User: The target is NusB, a bacterial transcription antitermination protein from Pseudomonadota, and the binder is a nanobody.

Target sequence: MPAQDNSSVRARQGARDLLIKALYQWQLGGHDREELLEQFALEPEYAQIDKRYFRELLAAVIANVTSLDSLITTQADRDVKTVDVIGRAVLLLGLEELNSRPDVPTKVVINEAVELAKRYGAPDCFRFVNAVLDKAAKVIKGRSPSVGGG

Starting nanobody: QLQLVESGGGLVQAGGSLRLSCTASGSTYIMGWFRQGPGKEREFVASILWNGALTYYADSVKGRFTISRDNAKNTLYLQMNSLKSEDTAVYYCAAILPGSGFGAFDHWGKGTRVTVSS

Here is the predicted structure of the unmutated complex.
Amino acid sequence: MPAQDNSSVRARQGARDLLIKALYQWQLGGHDREELLEQFALEPEYAQIDKRYFRELLAAVIANVTSLDSLITTQADRDVKTVDVIGRAVLLLGLEELNSRPDVPTKVVINEAVELAKRYGAPDCFRFVNAVLDKAAKVIKGRSPSVGGG
Amino acid sequence: QLQLVESGGGLVQAGGSLRLSCTASGSTYIMGWFRQGPGKEREFVASILWNGALTYYADSVKGRFTISRDNAKNTLYLQMNSLKSEDTAVYYCAAILPGSGFGAFDHWGKGTRVTVSS
């Protein structure tokens, strides 16, 4: 089977980038999933992203937020409520990918999350995100082993 | 300790424009504008991330208002165009600092009044 092409990789990267924007708004504005899906479908960059990846992950993060927040608290060894809005958004997305996207290699999930943290987070956010996701991958892989998808 | 001081409010005719400023006494992580109209609860207007890469607008102002920031001056701006009488409110600058949790904005200015006349 041929390797995943660059346009598919870019479309999925674009979906992650838009997911951070949506999760940022979700935390600050209180919009529900349906309102966010409708709003973001109107954004110019939506045409170029992996739309199914965006929609499915947004819905999954919101639906699983309680368990994902618990994972952050455990793996960061501090209350998730002390994690800033960008750090939490990136961790929620990365943890959901680790949990439910076996087709995305663990290294890819973590590298993509680190890049999002560098782009949007406070200066040391990417170190925190990397540490939390690396620890979580060891626990999650024991219950749901990753499968290469790329 | 963090102080936020708004300026630029005033009286403007419908269809007009106005630019609000907010100077912070120190570095911030996320800044935003809120407003409270007569007899209404305070509502979100717009927010901007420390590097400007993420902005978010309430539906009622999208396309008419532009949030921006100048980190060298620790100053937040709100460019308000195509103003409507419904935009009449006291506008508040707000901030989230580095190291704060993901909760709502916890630092606030005293506000600046904007009145849009028909």
């Amino acid at each position: 089977m041929p390797a995943q092409d660059n346009s598919s990789v870019r479309a999925r990267q674009g979906a992650r980038d838009l997911l951070i924007k949506a999760l940022y708004q979700w935390q600050l504005g209180g919009h529900d999933r349906e309102e966010l899906l409708e709003q973001f479908a109107l954004e110019p960059e939506y045409a170029q992203i992996d739309k199914r990846y965006f929609r499915e992950l947004l819905a999954a993060v919101i639906a699983n937020v309680t368990s994902l927040d618990s994972l952050i608290t455990t793996q960061a060894d501090r209350d998730v409520k002390t994690v800033d809005v960008i750090g939490r958004a990136v961790l929620l997305l990365g943890l959901e990918e680790l949990n439910s996207r076996p087709d995305v290699p663990t290294k890819v999930v973590i590298n993509e999350a680190v890049e999002l943290a560098k782009r949007y987070g406070a200066p040391d956010c990417f170190r925190f995100v990397n540490a939390v996701l690396d620890k979580a991958a060891k626990v999650i892989k024991g219950r749901s082993p990753s499968v290469g998808g790329g | 300790q963090l102080q936020l001081v708004e300026s630029g409010g005033g009286l403007v005719q419908a269809g007009g424009s106005l630019r609000l400023s907010c100077t912070a006494s120190g570095s911030t992580y996320i800044m935003g504008w809120f407003r409270q109209g007569p007899g209404k609860e305070r509502e979100f207007v717009a927010s901007i991330l420390w590097n400007g890469a993420l902005t978010y607008y309430a539906d009622s102002v999208k396309g008419r208002f532009t949030i921006s920031r100048d980190n060298a001056k620790n100053t937040l701006y709100l460019q308000m165009n195509s103003l409507k009488s419904e935009d009449t409110a006291v506008y508040y600058c707000a901030a989230i600092l580095p190291g704060s949790g993901f909760g709502a904005f916890d630092h606030w200015g005293k506000g600046t009044r904007v009145t849009v006349s028909s």

Where is the site?

Reply: It is largely helical, spanning target residues around Tyr24, Val80 to Arg88, and Arg119 to Ala122. Numbering is sequential along each chain, not by an antibody scheme. All structures and outcomes here are computed predictions, untested by experiment.

User: The first step is p.Ser100Asp. Binder Ser100 only grazes target Thr82, Val83 and Asp84. What happens?

Reply: The mutation is computed to be favorable and joins the running best. Asp100 grazes the same residues, so contacts don't explain the gain.

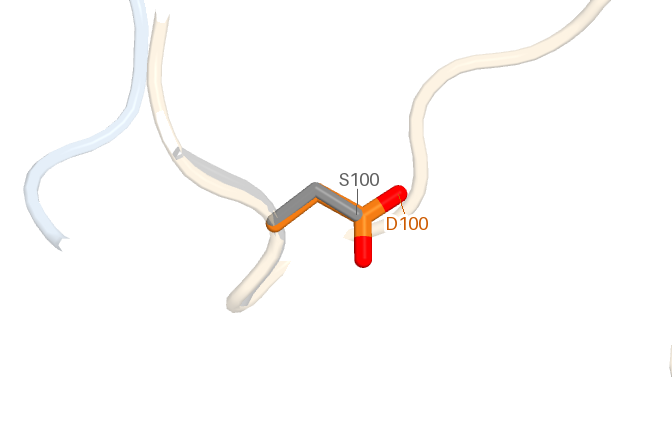
The p.Ser100Asp site, old side chain gray and new orange, with no target residue (blue in close-ups) near enough to draw. Dashes in these pictures mark polar contacts in a single prediction; some don't hold up in repeat predictions, and the text doesn't count them.

User: Binder Leu54 rests against target Lys21, Tyr24 and Tyr120. What about p.Leu54Ile?

Reply: It is computed to be neutral, so leucine stays. Isoleucine, similarly sized and nonpolar, keeps those partners.

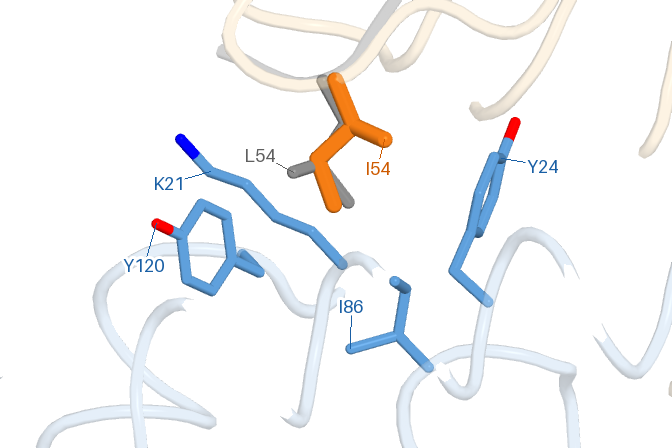
Mutation p.Leu54Ile with target Lys21, Tyr24 and Tyr120.

User: And p.Trp50Tyr? Binder Trp50 hydrogen-bonds to the target backbone at Tyr120 and Gly121.

Reply: That is computed to be strongly unfavorable. Tyr50 touches and bonds to target Gly121 but loses the Tyr120 bond, perhaps because its donor sits differently. A new salt bridge from binder Lys62 to target Glu43 apparently cannot compensate.

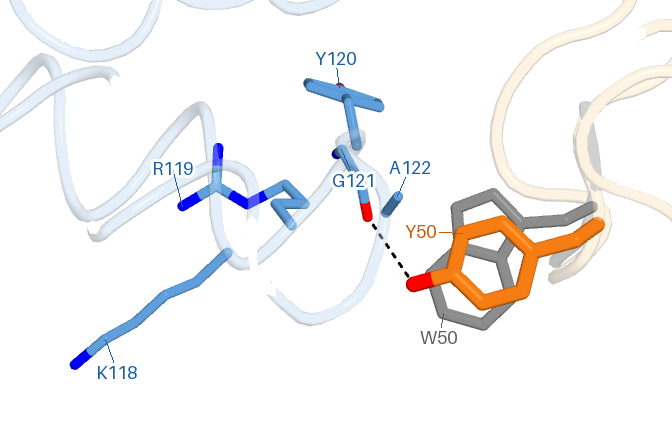
Mutation p.Trp50Tyr beside target Tyr120 and Gly121.

User: Suppose p.Tyr56Thr comes with p.Phe102Glu. Binder Tyr56 touches target Gln25, Gly29 and His31; binder Phe102 nestles among target Val80, Lys81, Val85 and Arg88, pairing backbones with Val83.

Reply: Together they are computed to be very unfavorable. Thr56 keeps only target Gln25, and Glu102 only Lys81. Losing both rings probably strips away packing, though this step cannot apportion the damage.

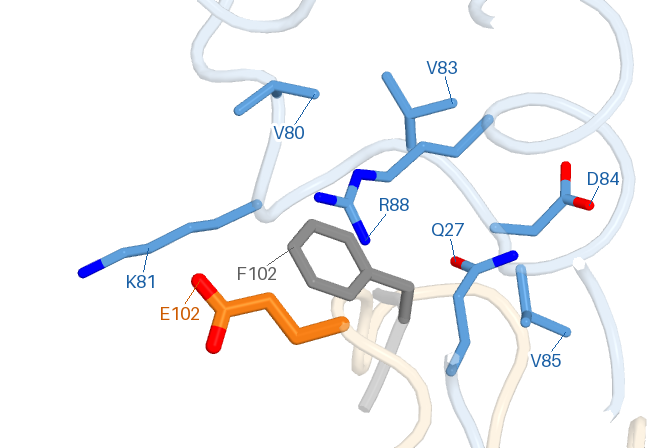
Mutation p.Phe102Glu among target Val80, Lys81, Val85 and Arg88.

User: What of p.Tyr29Ser? Binder Tyr29 lies against target Asp84, Ile86, Gly121 and Ala122, hydrogen-bonding to Asp84 and the Ala122 backbone.

Reply: The effect is computed to be highly unfavorable. Ser29 holds no lasting contact, presumably being too short to reach.

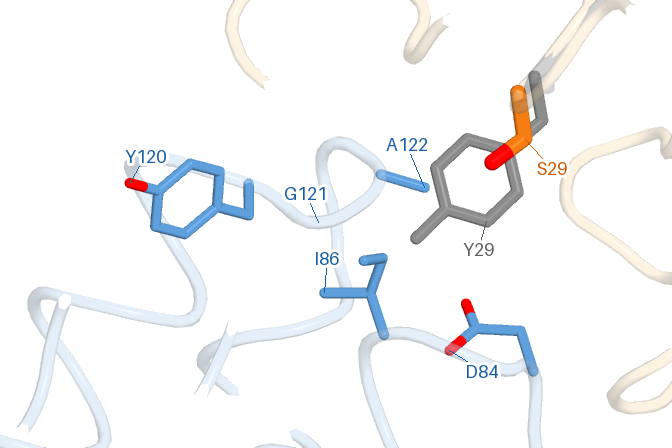
Mutation p.Tyr29Ser with target Asp84, Ile86 and Ala122.

User: Binder Leu49 sits against target Ile86 and Tyr120. How does p.Leu49Phe fare?

Reply: It is computed to be sharply unfavorable. The nanobody can no longer be placed reliably, so new contacts are unknown; the rigid ring may be too bulky here.

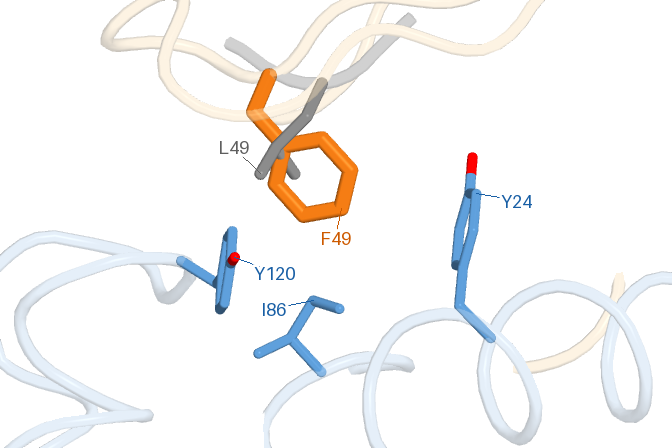
Mutation p.Leu49Phe near target Tyr24, Ile86 and Tyr120.

User: What does p.Phe102Glu do alone, replacing the ring that meets target Val80, Lys81, Val85 and Arg88?

Reply: Alone, it is also computed to be strongly unfavorable. Glu102 touches only target Lys81, and its backbone bond moves there from Val83. Despite nearby positive charges, this patch seems to prefer a nonpolar ring.

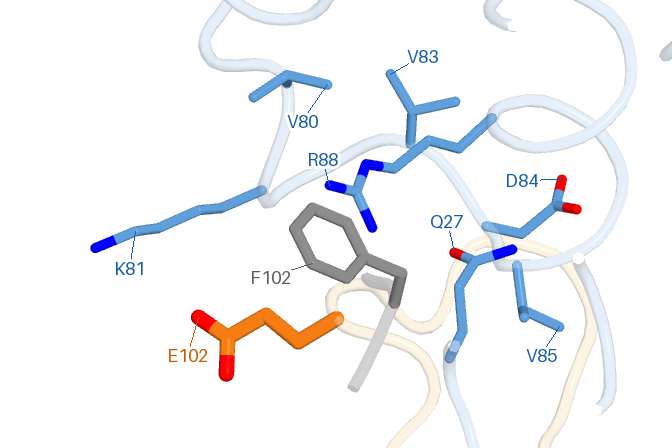
Mutation p.Phe102Glu with target Lys81, Val83 and Val85.

User: Take p.Ile30Ser with p.Phe102Gln. Binder Ile30 touches target Tyr24, and Phe102 fills that same patch.

Reply: This pair is computed to be very unfavorable, and no dependable binding arrangement emerges. Lost hydrophobic packing is a plausible cause, but neither mutation is isolated.

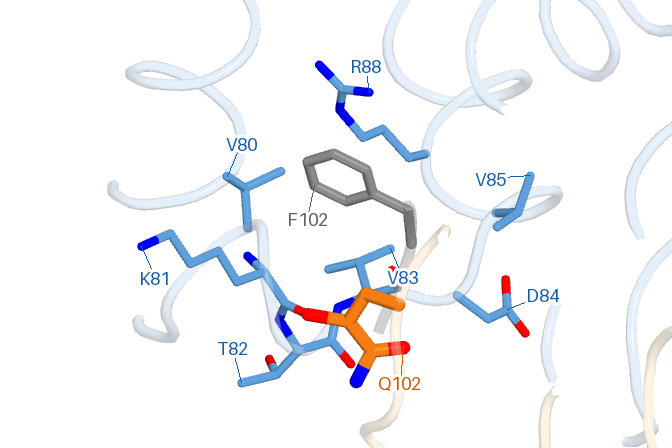
Mutation p.Phe102Gln among target Val80, Val85 and Arg88.

User: Binder Gly101 skims target Lys81 through Asp84. What follows from p.Gly101Ser?

Reply: The step is computed to be highly unfavorable, although Ser101 gains a hydrogen bond to the target's Lys81 backbone. Contacts don't explain this; the loop may need a conformation that glycine adopts more easily.

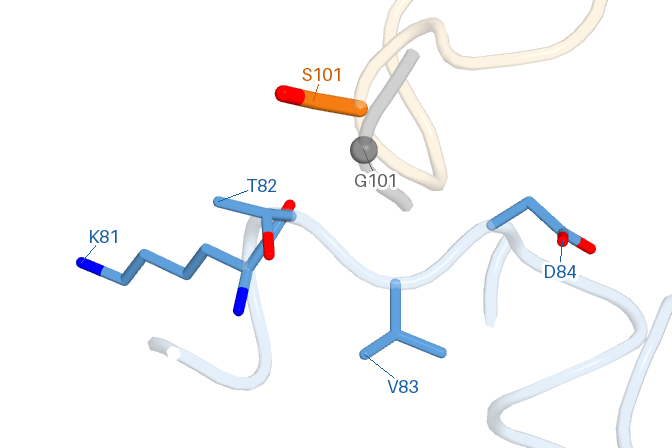
Mutation p.Gly101Ser beside target Lys81 through Asp84.

User: And p.Leu54Met, where leucine meets target Lys21, Tyr24 and Tyr120?

Reply: The swap is computed to be neutral and isn't kept. Met54 has the same partners, suggesting that this position tolerates different nonpolar shapes.

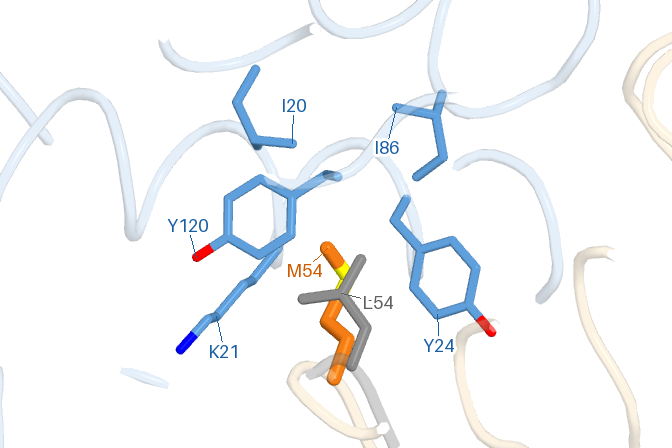
Mutation p.Leu54Met with target Lys21, Tyr24 and Tyr120.

User: How about p.Trp50Leu, replacing the tryptophan bonded to the target's Tyr120 and Gly121 backbone?

Reply: It is computed to be strongly unfavorable. Leu50 makes no steady contact, probably because its side chain lacks a hydrogen-bond donor. Binder Tyr29 also trades its bond to target Asp84 for one to the Tyr120 backbone.

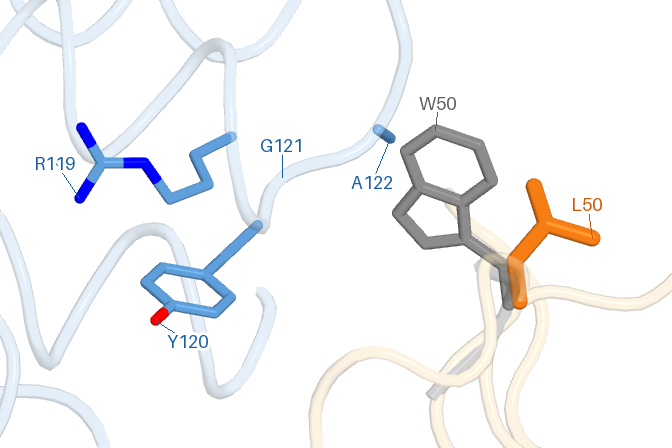
Mutation p.Trp50Leu near target Tyr120 and Gly121.

User: Consider p.Ser47Thr plus p.Trp50Val. Binder Ser47 hydrogen-bonds to target Tyr24, while Trp50 holds that backbone stretch.

Reply: The combination is computed to be very unfavorable. Thr47 keeps the bond, but Val50 loses its hold. Binder Tyr29 and Leu49 both leave target Ile86, and Tyr29 also leaves Gly121. The other position 50 mutations make tryptophan's loss the likelier cause.

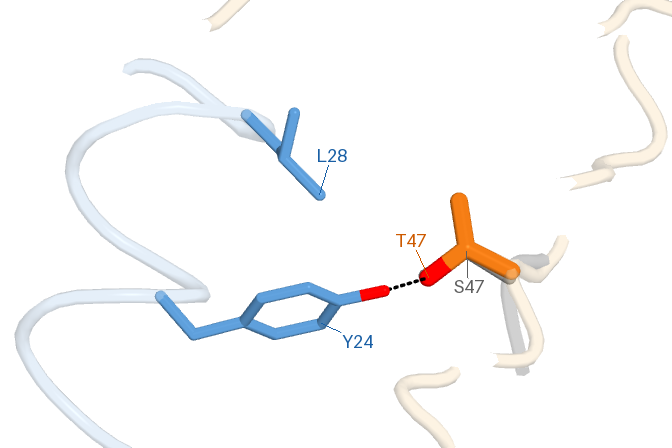
Mutation p.Ser47Thr with target Tyr24 and Leu28.

User: What about p.Leu49Phe with p.Pro98Ser? Binder Leu49 contacts target Ile86 and Tyr120, and binder Pro98 contacts target Ala122.

Reply: They are computed to be sharply unfavorable. The nanobody's placement is uncertain, as with Phe49 alone, so Ser98's effect cannot be read.

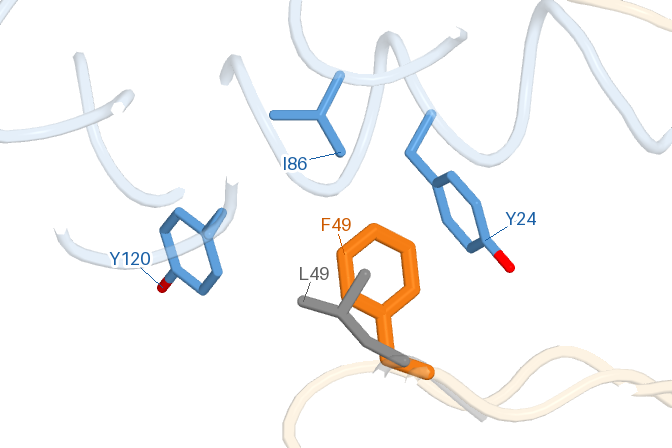
Mutation p.Leu49Phe beside target Ile86 and Tyr120.

User: Next is p.Tyr56Val with p.Ile96Trp. Binder Tyr56 touches target Gln25, Gly29 and His31; binder Ile96 has no stable target partner.

Reply: This step is computed to be favorable, and both mutations join Asp100 in the running best. Val56 meets target Tyr24 and Gln25, Trp96 reaches target Tyr24, Leu28 and Val85, and binder Phe44 gains Leu28. Broader hydrophobic packing probably helps, though neither mutation can be credited alone.

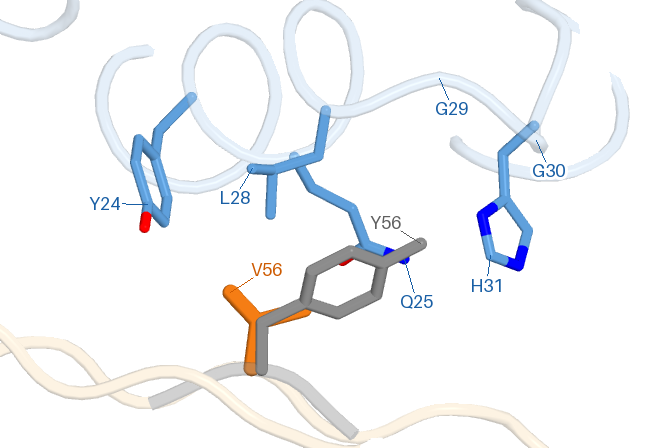
Mutation p.Tyr56Val with target Tyr24, Gln25 and Leu28.

User: And p.Pro98Ala with p.Gly99Ser? Binder Pro98 leans on target Ala122, while binder Gly99 makes no regular contact.

Reply: The result is computed to be highly unfavorable. Ala98 merely brushes target Asp84 and Ala122, and Ser99 gains nothing. The proline, the glycine or both may set the loop's shape.

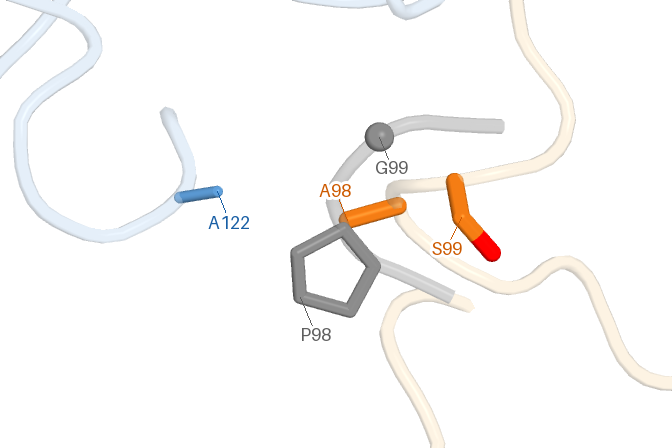
Mutations p.Pro98Ala and p.Gly99Ser near target Ala122.

User: Suppose p.Leu54Ile accompanies p.Asp106Pro. Binder Leu54 touches target Lys21, Tyr24 and Tyr120; binder Asp106 has no steady target contact.

Reply: The pair is computed to be favorable and enters the running best. Ile54 keeps those partners, Pro106 stays off the target, and binder Asp59 gains a hydrogen bond to target His31. Ile54's earlier neutrality hints at proline, perhaps stiffening the loop, but the background has changed since.

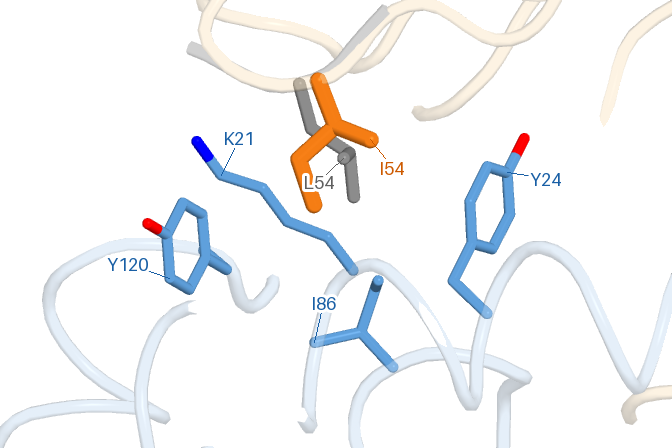
Mutation p.Leu54Ile among target Lys21, Tyr24 and Tyr120.

User: What of p.Val56Tyr with p.Leu97Gly? Binder Val56 now meets target Tyr24, Gln25 and Leu28; binder Leu97 lacks a consistent target partner.

Reply: Jointly they are computed to be strongly unfavorable. Tyr56 keeps target Gln25 and Leu28 and bonds to His31, and binder Phe105 gains Leu28. However, binder Asp59 and Lys62 lose their bonds to target His31 and Gln39. Tyrosine may displace Asp59, or glycine may loosen its own loop.

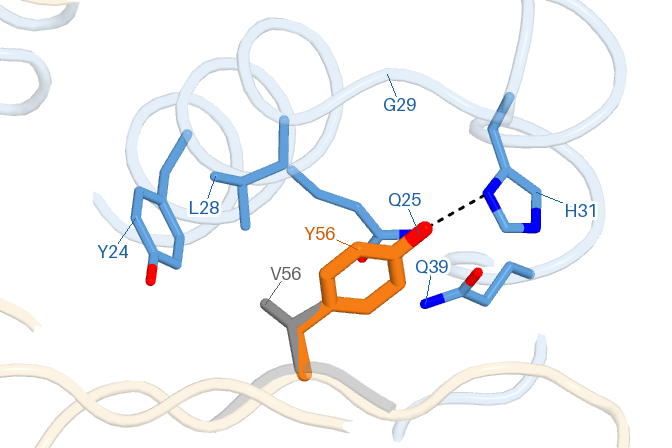
Mutation p.Val56Tyr with target Gln25, Leu28, His31 and Gln39.

User: How do p.Tyr29Glu and p.Ile30Phe fare? Binder Tyr29 spans target Asp84, Ile86, Gly121 and Ala122, and binder Ile30 touches target Tyr24.

Reply: They are computed to be very unfavorable. Glu29 sits against target Asp84, likely repelling it. Phe30 meets target Val85 instead of Tyr24, and binder Trp96 loses Leu28 and Val85, perhaps crowded out. Either mutation could be responsible.

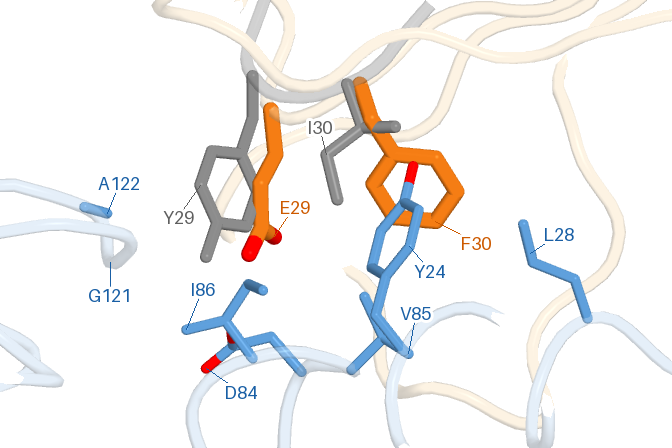
Mutations p.Tyr29Glu and p.Ile30Phe with target Tyr24, Asp84 and Val85.

User: Which design is best overall?

Reply: The one carrying p.Leu54Ile, p.Tyr56Val, p.Ile96Trp, p.Ser100Asp and p.Asp106Pro. It is computed to be far more favorable than the start, with a confidently predicted interface.

Final sequence: QLQLVESGGGLVQAGGSLRLSCTASGSTYIMGWFRQGPGKEREFVASILWNGAITVYADSVKGRFTISRDNAKNTLYLQMNSLKSEDTAVYYCAAWLPGDGFGAFPHWGKGTRVTVSS

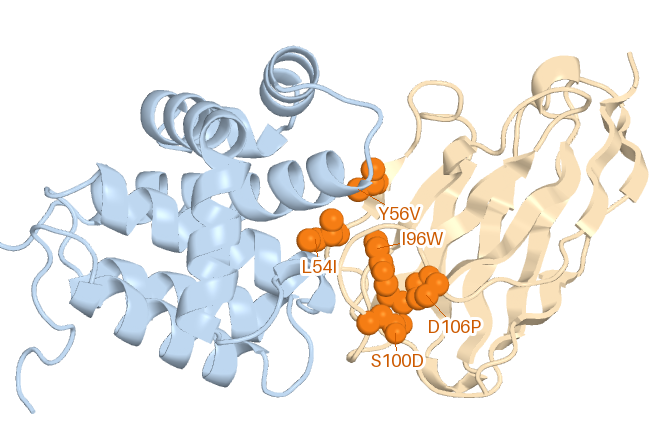
The whole final complex, target pale blue and binder pale orange, with side chains that differ from the start as orange spheres.

User: What does this target want from a binder?

Reply: The predictions favor three aromatic binder anchors: Tyr29 bridging target Asp84 and Ala122, Trp50 bonding to the target backbone at Tyr120 and Gly121, and Phe102 covering the patch around target Val85.

Elsewhere on the binder, they favor leucine over phenylalanine at 49 and accept leucine, isoleucine or methionine at 54. Val56 with Trp96 extends nonpolar packing over target Leu28. Asp100, and Pro106 alongside Ile54, are favored without new contacts of their own.

The predictions argue against shrinking the anchors, putting glutamate at binder position 102 or probably 29, and replacing the binder's Gly101 or its Pro98 and Gly99 pair, which may shape the loop.